Side-chain replacements in a minibinder against Verticillium N-acetylglutamate synthase

The target, N-acetylglutamate synthase from Verticillium or possibly one domain of it, has this sequence: MHISAPRPRDQPVRASTSTTSTTSTITTSSNMATAAPLPYHNKIFTSASNTANGEVSSATRFHYRQEGKIVWAEYGGGSIVKGFLIATVADDESLDMRYEHVNVGGALMTGRCRSVPERLADGRLRMHETWRWTSGDGTAGESVVEEVRE

The starting binder, a helical protein of 92 residues, has this sequence: MSVKKEIKKYKKEIKKVLKEAKKEFPEYKEAVEIMQETMYMVFPYAEAYNPEVLDLFEKARLKKAKDNKELQKKLKELYKLLKKLVKAVKKQ

Predicted complex (target, then binder):
């Protein structure tokens, strides 16, 4: 199950000094060909597929934000009224994510997700997600979300 | 009291609320697990958290708990502390 909702604006400024940003002046080379700085910041994602036990659909929009290795998003749409996810970027570039949302039935759902990026030929991100509910029946699933242009 | 001490105090109080909820509401295992997950999301990332989302989550939990006044009271206590924590971290 993958997730989103929009409500940006209380974005804290994460300390930039010690969290890996320090190498930008000396060693900008190692991933320049494959990744932009802050690849999730101000990106919109939607679901391309989800297993049947998930609640996210192609009507759901995820408004991603990023500061250093902290990624978060608000989401909504389809069967989801409002959701929030937060993640850290791991050393292998995957996202270690937790999420929480209210669905149209009024239930508060929670889960965890490992989200693995793939860069598409047109430059968009596609995320391959393995997730598990930490509420309800505790089942697991898989999903794909993709960056939306326009 | 300094902002750093306020943050430590609020985190301690939130952990206490969760511990109490686990003991007092064993028949509401899911509600307590969701309280714990919310704590895990807020503690490390309070500076990124949108406090208006917390209001929506509180409302949904209170609606589901409408038949248990003591659980409602514990939930209100939790969300009050979570919002104080977010506010204190944003002042830092």
């Amino acid at each position: 199950m993958h997730i989103s909702a929009p409500r940006p604006r209380d974005q804290p400024v994460r300390a930039s000094t010690s969290t890996t940003s320090t190498t930008s002046t000396i060693t900008t080379s190692s991933n320049m060909a494959t990744a932009a700085p802050l690849p999730y910041h101000n990106k919109i994602f939607t679901s391309a597929s989800n297993t049947a036990n998930g609640e996210v659909s192609s009507a759901t929009r995820f408004h991603y934000r990023q500061e250093g290795k902290i990624v978060w998003a608000e989401y909504g749409g389809g069967s989801i009224v409002k959701g929030f996810l937060i993640a850290t970027v791991a050393d292998d570039e995957s996202l270690d994510m937790r999420y929480e949302h209210v669905n149209v039935g009024g239930a508060l759902m929670t889960g965890r997700c490992r989200s693995v990026p793939e860069r598409l030929a047109d430059g968009r991100l596609r995320m391959h997600e393995t997730w598990r509910w930490t509420s309800g029946d505790g089942t697991a699933g898989e999903s794909v979300v993709e960056e939306v242009r326009e | 009291m300094s902002v750093k001490k306020e943050i430590k105090k609020y985190k301690k109080e939130i952990k206490k609320v969760l511990k109490e909820a686990k003991k007092e509401f064993p028949e509401y295992k899911e509600a307590v697990e969701i309280m714990q997950e919310t704590m895990y999301m807020v503690f490390p990332y309070a500076e990124a958290y949108n406090p208006e989302v917390l209001d929506l989550f509180e409302k949904a939990r209170l609606k589901k708990a409408k038949d248990n006044k003591e659980l409602q009271k514990k939930l209100k206590e939790l969300y009050k502390l979570l919002k104080k924590l977010v506010k204190a971290v944003k002042k830092q």

The site lies mainly on the target's strands. It offers hydrophobic side chains, including Ile70, Trp72, Phe84, Ile86, Val102 and Leu108, among charged ones such as Glu74, Lys82, Arg98 and Glu100. The binder covers it with helices 2 and 3 and the loop between them. Every structure and every effect on binding described here is a computed estimate, and none has been measured. Each mutant is made from, and compared with, the best design so far, called the baseline.

1. Problem: Ala60, in helix 3 of the binder, rests against the target's Val102. What happens on changing Ala60 to Gly? Solution: Predicted affinity decreases sharply. The mutant has no reliable bound pose, so new contacts cannot be read. Glycine removes the methyl group that meets Val102 and makes a helix more flexible, and either effect could contribute.

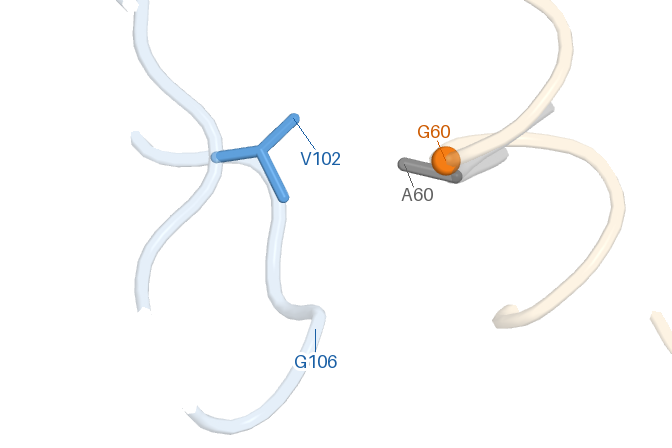
Ala60 to Gly, overlaid on the baseline pose near target Val102 and Gly106, with the old side chain gray, the new one orange and target residues blue. Here and below, any dashes link polar atoms that lie close in one sampled model; the text counts only contacts that most of the models share.

2. Problem: Glu37, in binder helix 2, forms salt bridges with the target's Arg98 and Arg112. How does Glu37 to Asp compare? Solution: This replacement is predicted to be deleterious, and the binder's placement becomes uncertain. Aspartate keeps the negative charge but is a methylene shorter, so it may reach the arginines less well.

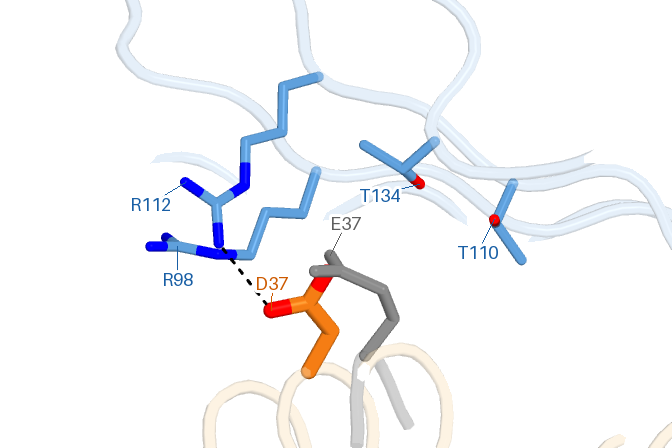
Glu37 to Asp, with target Arg98, Thr110, Arg112 and Thr134.

3. Problem: Lys90, in binder helix 4, has no lasting contact with the target. What is the effect of Lys90 to Ala? Solution: The mutant comes out behind in the prediction, with no dependable docked structure. The contacts do not explain this result.

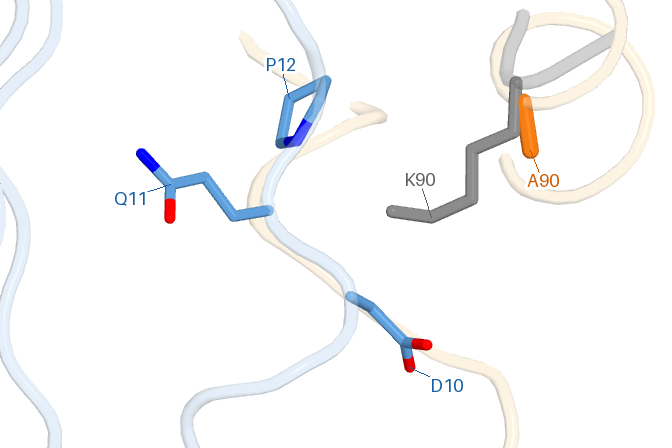
Lys90 to Ala, overlaid on the baseline pose near target Asp10, Gln11 and Pro12.

4. Problem: Phe57, in binder helix 3, lies against the target's Glu100, His101, Val102 and Leu108. What follows from Phe57 to Trp? Solution: It is predicted to weaken binding greatly, and no convincing pose emerges. Tryptophan is still aromatic, but its larger double ring may not fit the space that the phenyl ring occupies.

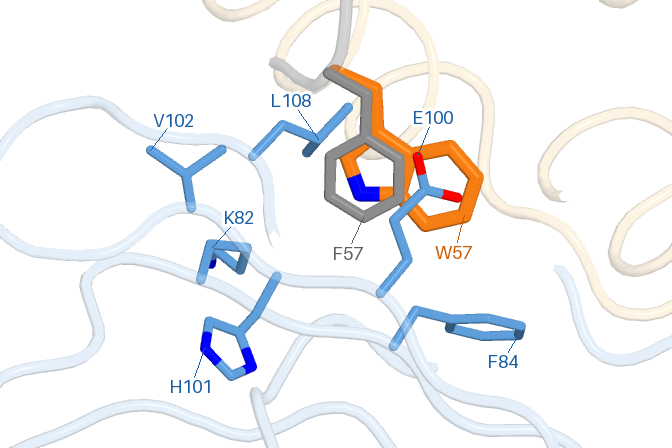
Phe57 to Trp, overlaid on the baseline pose with target Glu100, His101, Val102 and Leu108 among the residues drawn.

5. Problem: Val53, in binder helix 3, only grazes the target's Glu74. How does Val53 to Phe fare? Solution: Predicted affinity increases, and Phe53 enters the baseline. The ring packs against the target's Glu74, Lys82, Gly83 and Phe84, although binder Met41 loses its contact with target Ile86. The larger side chain probably covers a patch that valine cannot reach, gaining an aromatic neighbor in Phe84.

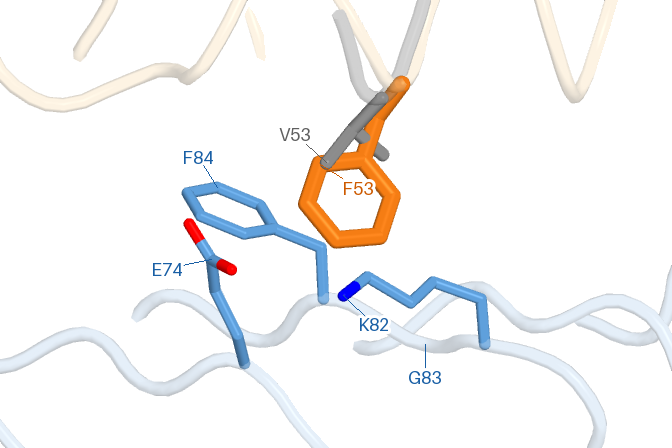
Val53 to Phe, with target Glu74, Lys82, Gly83 and Phe84.

6. Problem: The binder's Phe57 sits on the surface formed by target Glu100, His101, Val102 and Leu108. What about Phe57 to Met? Solution: This is expected to hurt considerably, and the complex cannot be modelled with confidence. Methionine is hydrophobic, but flexible and without a flat face. Together with the tryptophan result, this suggests that the position needs the particular size and shape of phenylalanine.

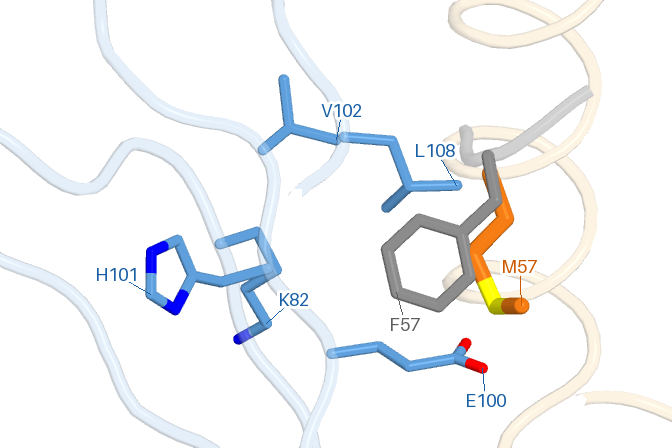
Phe57 to Met, with target Lys82, Glu100, His101, Val102 and Leu108.

7. Problem: Asn50, in the binder loop between helices 2 and 3, hydrogen-bonds to the target's Glu74 and touches Phe84. What does Asn50 to Ser do? Solution: The mutant falls far behind in the prediction, and its pose is unreliable. Serine can donate a hydrogen bond, but it may be too short to serve both Glu74 and Phe84 as the amide does.

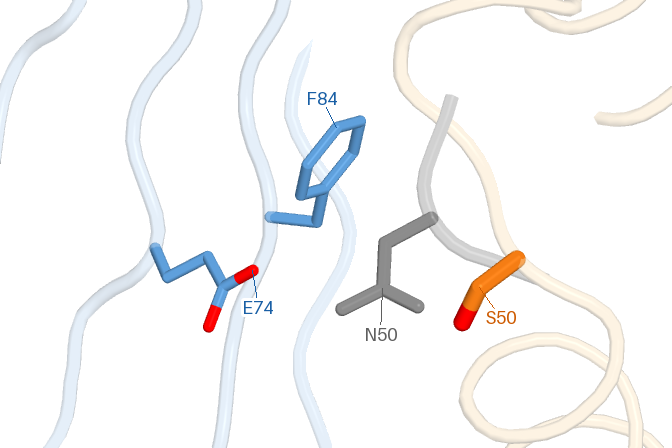
Asn50 to Ser, overlaid on the baseline pose near target Glu74 and Phe84.

8. Problem: Leu78, in binder helix 4, makes no regular contact with the target. What is the effect of Leu78 to Phe? Solution: The replacement is predicted to be beneficial and is carried forward alongside Phe53. Phe78 also stays clear of the target, while binder Met41 regains its contact with target Ile86. The ring might adjust packing within the binder, but the contacts establish no cause.

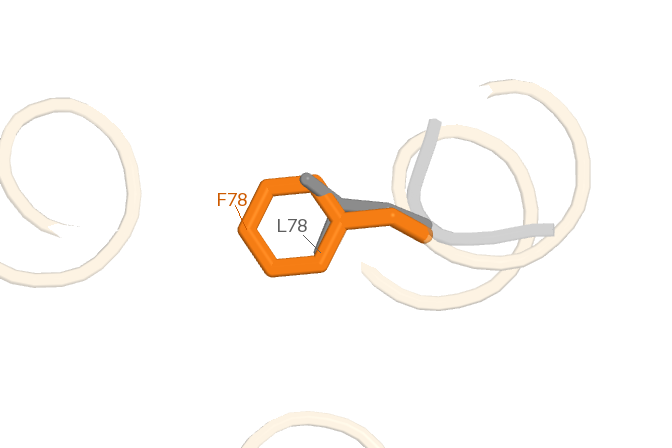
Leu78 to Phe, with no target residue near enough to be drawn.

9. Problem: The binder's Asn50 pairs a hydrogen bond to target Glu74 with packing against Phe84. How does Asn50 to His compare? Solution: Predicted affinity decreases. His50 keeps the hydrogen bond but loses the contact with Phe84. Elsewhere, binder Phe53 loses target Gly83, and binder Tyr45 picks up target Ile70. The bulkier imidazole seems to satisfy Glu74 while fitting its surroundings less well than asparagine.

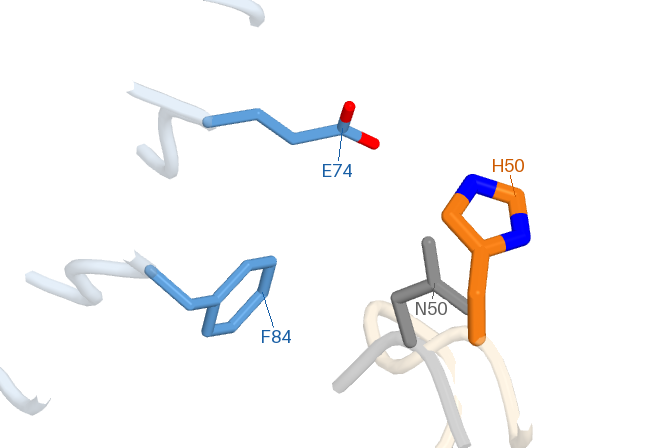
Asn50 to His, with target Glu74 and Phe84.

10. Problem: Leu56, in binder helix 3, leans on the target's Lys82. What happens with Leu56 to Asn? Solution: A large drop in affinity is predicted, and the binder finds no well-defined position. Lysine has a long hydrocarbon stem, which leucine probably suits better than a polar amide does. Asparagine is also a poorer helix former.

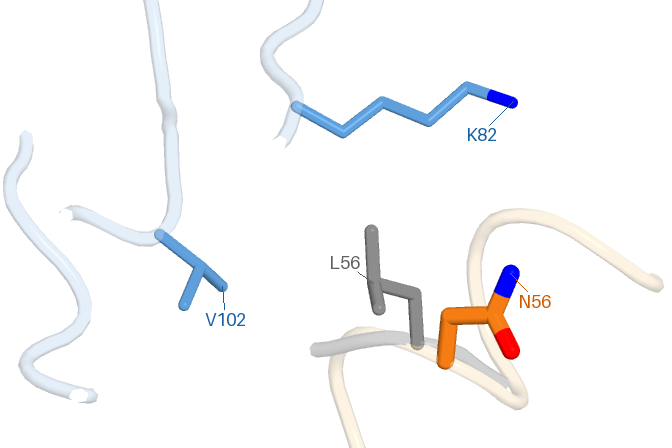
Leu56 to Asn, overlaid on the baseline pose near target Lys82 and Val102.

11. Problem: Met41, in binder helix 2, touches the target's Phe84, Leu85, Ile86, Arg98, Tyr99 and Glu100. What follows from Met41 to Ala? Solution: The change is predicted to weaken binding severely. Ala41 retains only the contact with Arg98. Methionine's long, pliable side chain spans neighboring strands, and cutting it back to a methyl group probably leaves a gap in the middle of the interface.

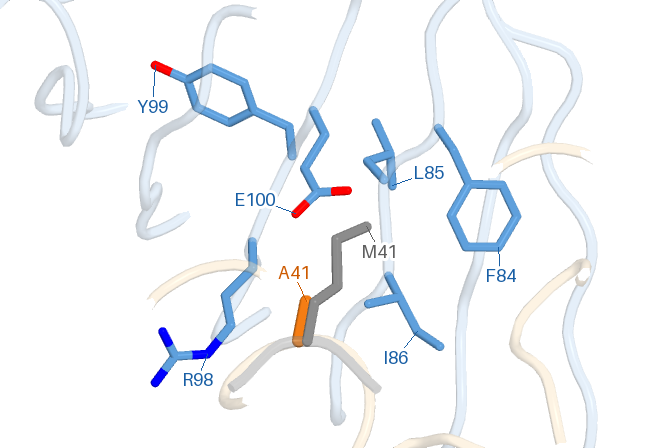
Met41 to Ala, with target Phe84, Leu85, Ile86, Arg98, Tyr99 and Glu100.

12. Problem: In the current baseline, binder Ala60 just brushes the target's Val102 and Gly106. How does Ala60 to Asp fare? Solution: It is predicted to be strongly deleterious, with no trustworthy pose to inspect. A carboxylate would be poorly placed beside valine, and aspartate, like glycine, favors helices less than alanine does. Both results fit a preference for a small, nonpolar helix former.

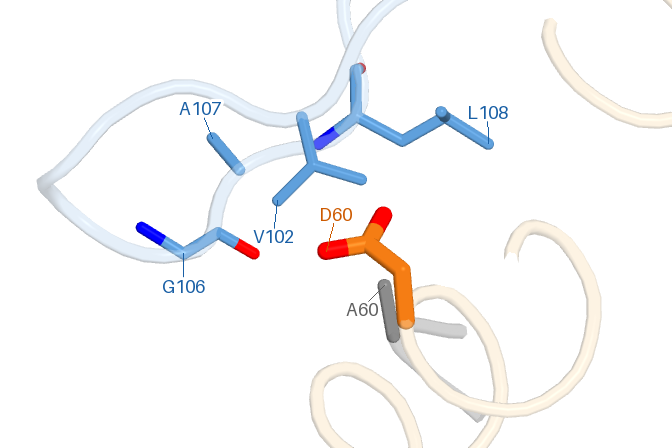
Ala60 to Asp, overlaid on the baseline pose near target Val102, Gly106, Ala107 and Leu108.

13. Problem: Binder Glu37 now forms a salt bridge with target Arg98 and lies against Thr110 and Thr134. What does Glu37 to Leu do? Solution: Predicted affinity decreases steeply, and the bound arrangement is left in doubt. Leucine offers packing but cannot pair with arginine. Since aspartate also falls behind, the position appears to need both the charge and the reach of glutamate.

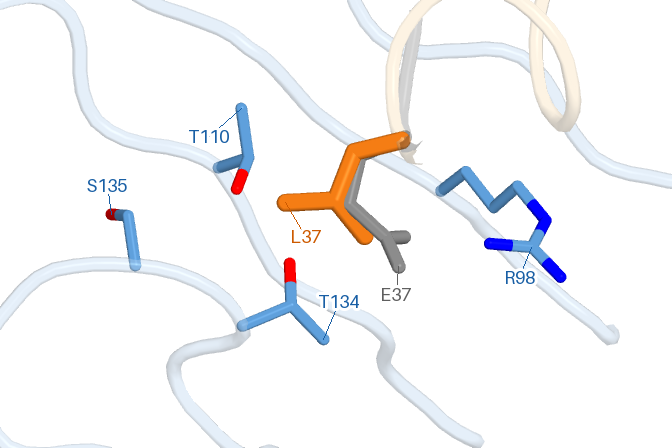
Glu37 to Leu, overlaid on the baseline pose near target Arg98, Thr110, Thr134 and Ser135.

14. Problem: The binder's Phe53 covers target Glu74, Lys82, Gly83 and Phe84. What about Phe53 to Ile? Solution: This is expected to hurt. Ile53 still meets Glu74 and Phe84 but no longer reaches Lys82 or Gly83. Elsewhere, binder Glu37 gains a salt bridge with target Arg112, and binder Tyr45 and Ala60 gain packing with target Ile70 and Val102, respectively. These apparently do not make up for the ring's wider coverage.

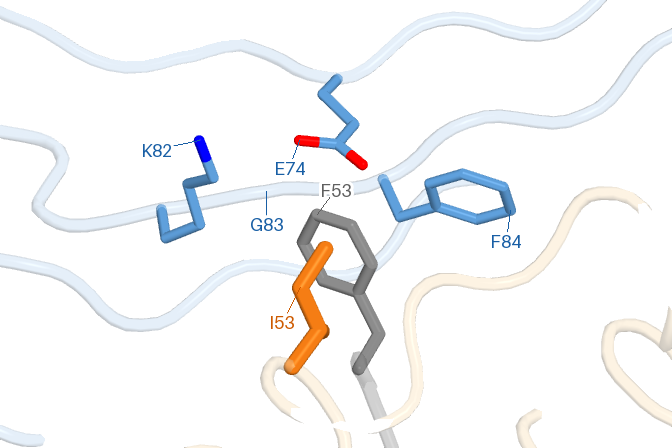
Phe53 to Ile, with target Glu74, Lys82, Gly83 and Phe84.

15. Problem: Asn50, in the binder loop, has target Glu74 as its hydrogen-bond partner and Phe84 as its neighbor. What is the effect of Asn50 to Glu? Solution: The mutant comes out well behind in the prediction. Glu50 holds no lasting contact with the target, and binder Met41 loses target Leu85, though binder Tyr45 gains target Ile70. Repulsion from Glu74 is a likely cause. Of the residues tried here, only asparagine is seen to combine the hydrogen bond with packing on Phe84.

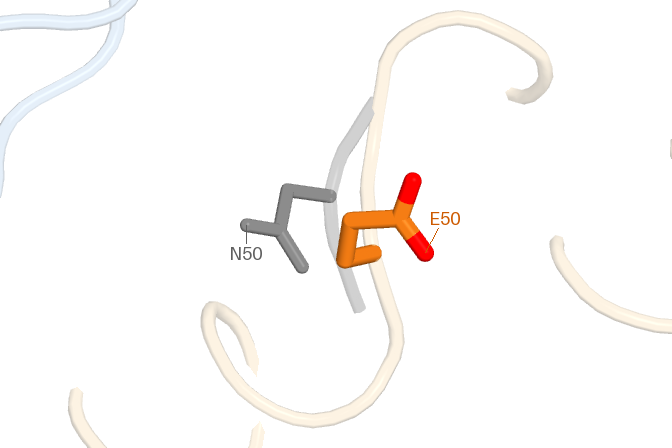
Asn50 to Glu, with the baseline binder overlaid on the mutant's pose and no target residue near enough to be drawn.

16. Problem: Arg61, in binder helix 3, rests against the target's Leu108. What happens on changing Arg61 to Gln? Solution: This is predicted to strengthen binding greatly, and Gln61 joins Phe53 and Phe78 in the baseline. It keeps the contact with Leu108, and binder Tyr45 gains target Ile70. That gain also appears in mutants that fall behind, so it cannot by itself explain the result. A shorter, neutral side chain may be easier to accommodate beside leucine, but the contacts leave the reason open.

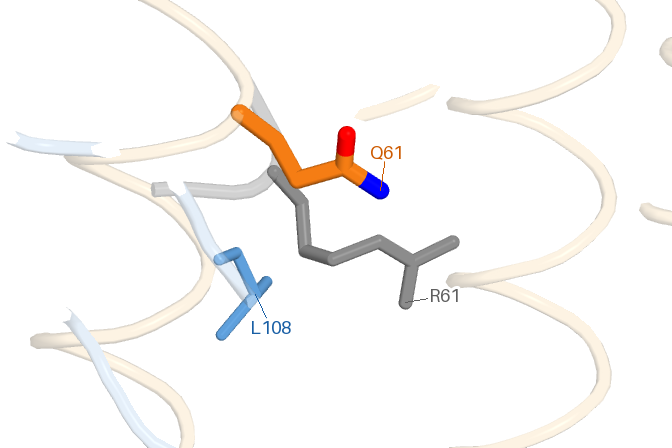
Arg61 to Gln, with target Leu108.

17. Problem: Binder Phe53 still lies across target Glu74, Lys82, Gly83 and Phe84. How does Phe53 to Gly compare? Solution: Predicted affinity decreases dramatically. Gly53 has no persistent target contact, and binder Tyr45 and Leu56 lose target Thr88 and Val102, respectively. Binder Glu37 gains a salt bridge with target Arg112, while binder Thr38 and Met41 gain packing on target Glu100. Removing the ring probably uncovers its patch and loosens the helix, in keeping with phenylalanine's lead over valine and isoleucine.

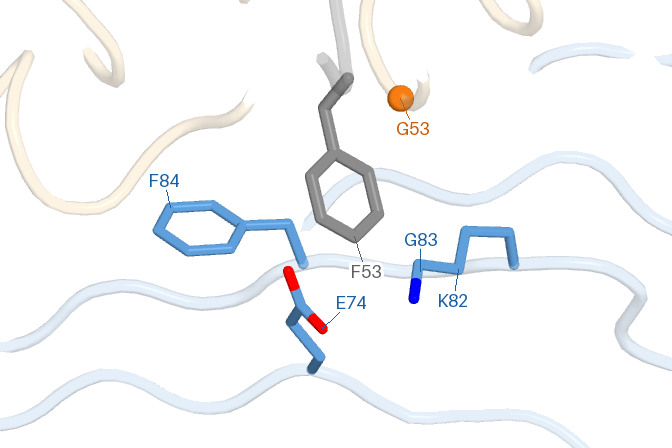
Phe53 to Gly, with target Glu74, Lys82, Gly83 and Phe84.

The best design overall is mutant 16, which carries Val53 to Phe, Leu78 to Phe and Arg61 to Gln. It comes out far ahead of the starting binder in the prediction, and its interface is modelled with confidence.

Its sequence is: MSVKKEIKKYKKEIKKVLKEAKKEFPEYKEAVEIMQETMYMVFPYAEAYNPEFLDLFEKAQLKKAKDNKELQKKLKEFYKLLKKLVKAVKKQ

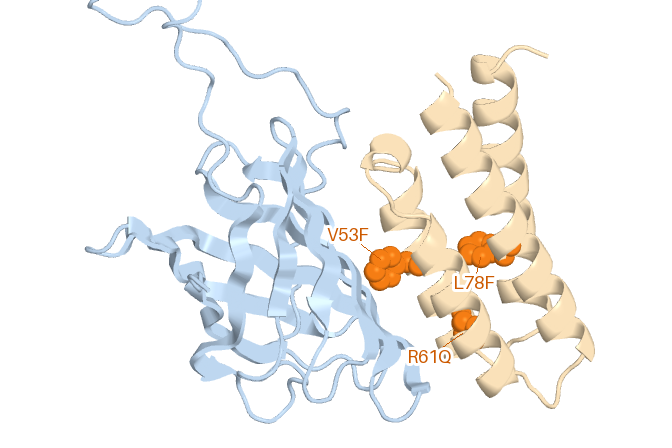
The whole final complex, with the target pale blue, the binder pale orange and the side chains that differ from the start as orange spheres.

What does this target want from a binder? The predictions favor well-fitted hydrophobic side chains across its strands. Binder Met41 supplies a long chain reaching target Phe84, Leu85, Arg98 and Tyr99. Binder Phe53 puts a ring on the patch around target Gly83 and Phe84, and binder Phe57 puts another against target Val102 and Leu108. Beside them, leucine is favored at binder position 56 and alanine at 60.

Among polar residues, the predictions favor binder Glu37, long and acidic, opposite target Arg98, and binder Asn50, a compact hydrogen-bond donor, opposite target Glu74. Neutral glutamine is preferred to arginine at binder position 61. Away from direct contact, binder Phe78 and Lys90 are favored for reasons that remain unclear. Binder Glu30, Ile34, Thr38, Tyr40, Tyr45, Ala48 and Tyr49 complete the modelled interface, but their preferences are untested.

The predictions argue against smaller side chains at binder positions 41 and 53, a different shape at 57, a polar amide at 56, and glycine or aspartate at 60. They also disfavor shortening Glu37 or removing its charge, and replacing Asn50, whether with serine, histidine or an acid facing the target's Glu74.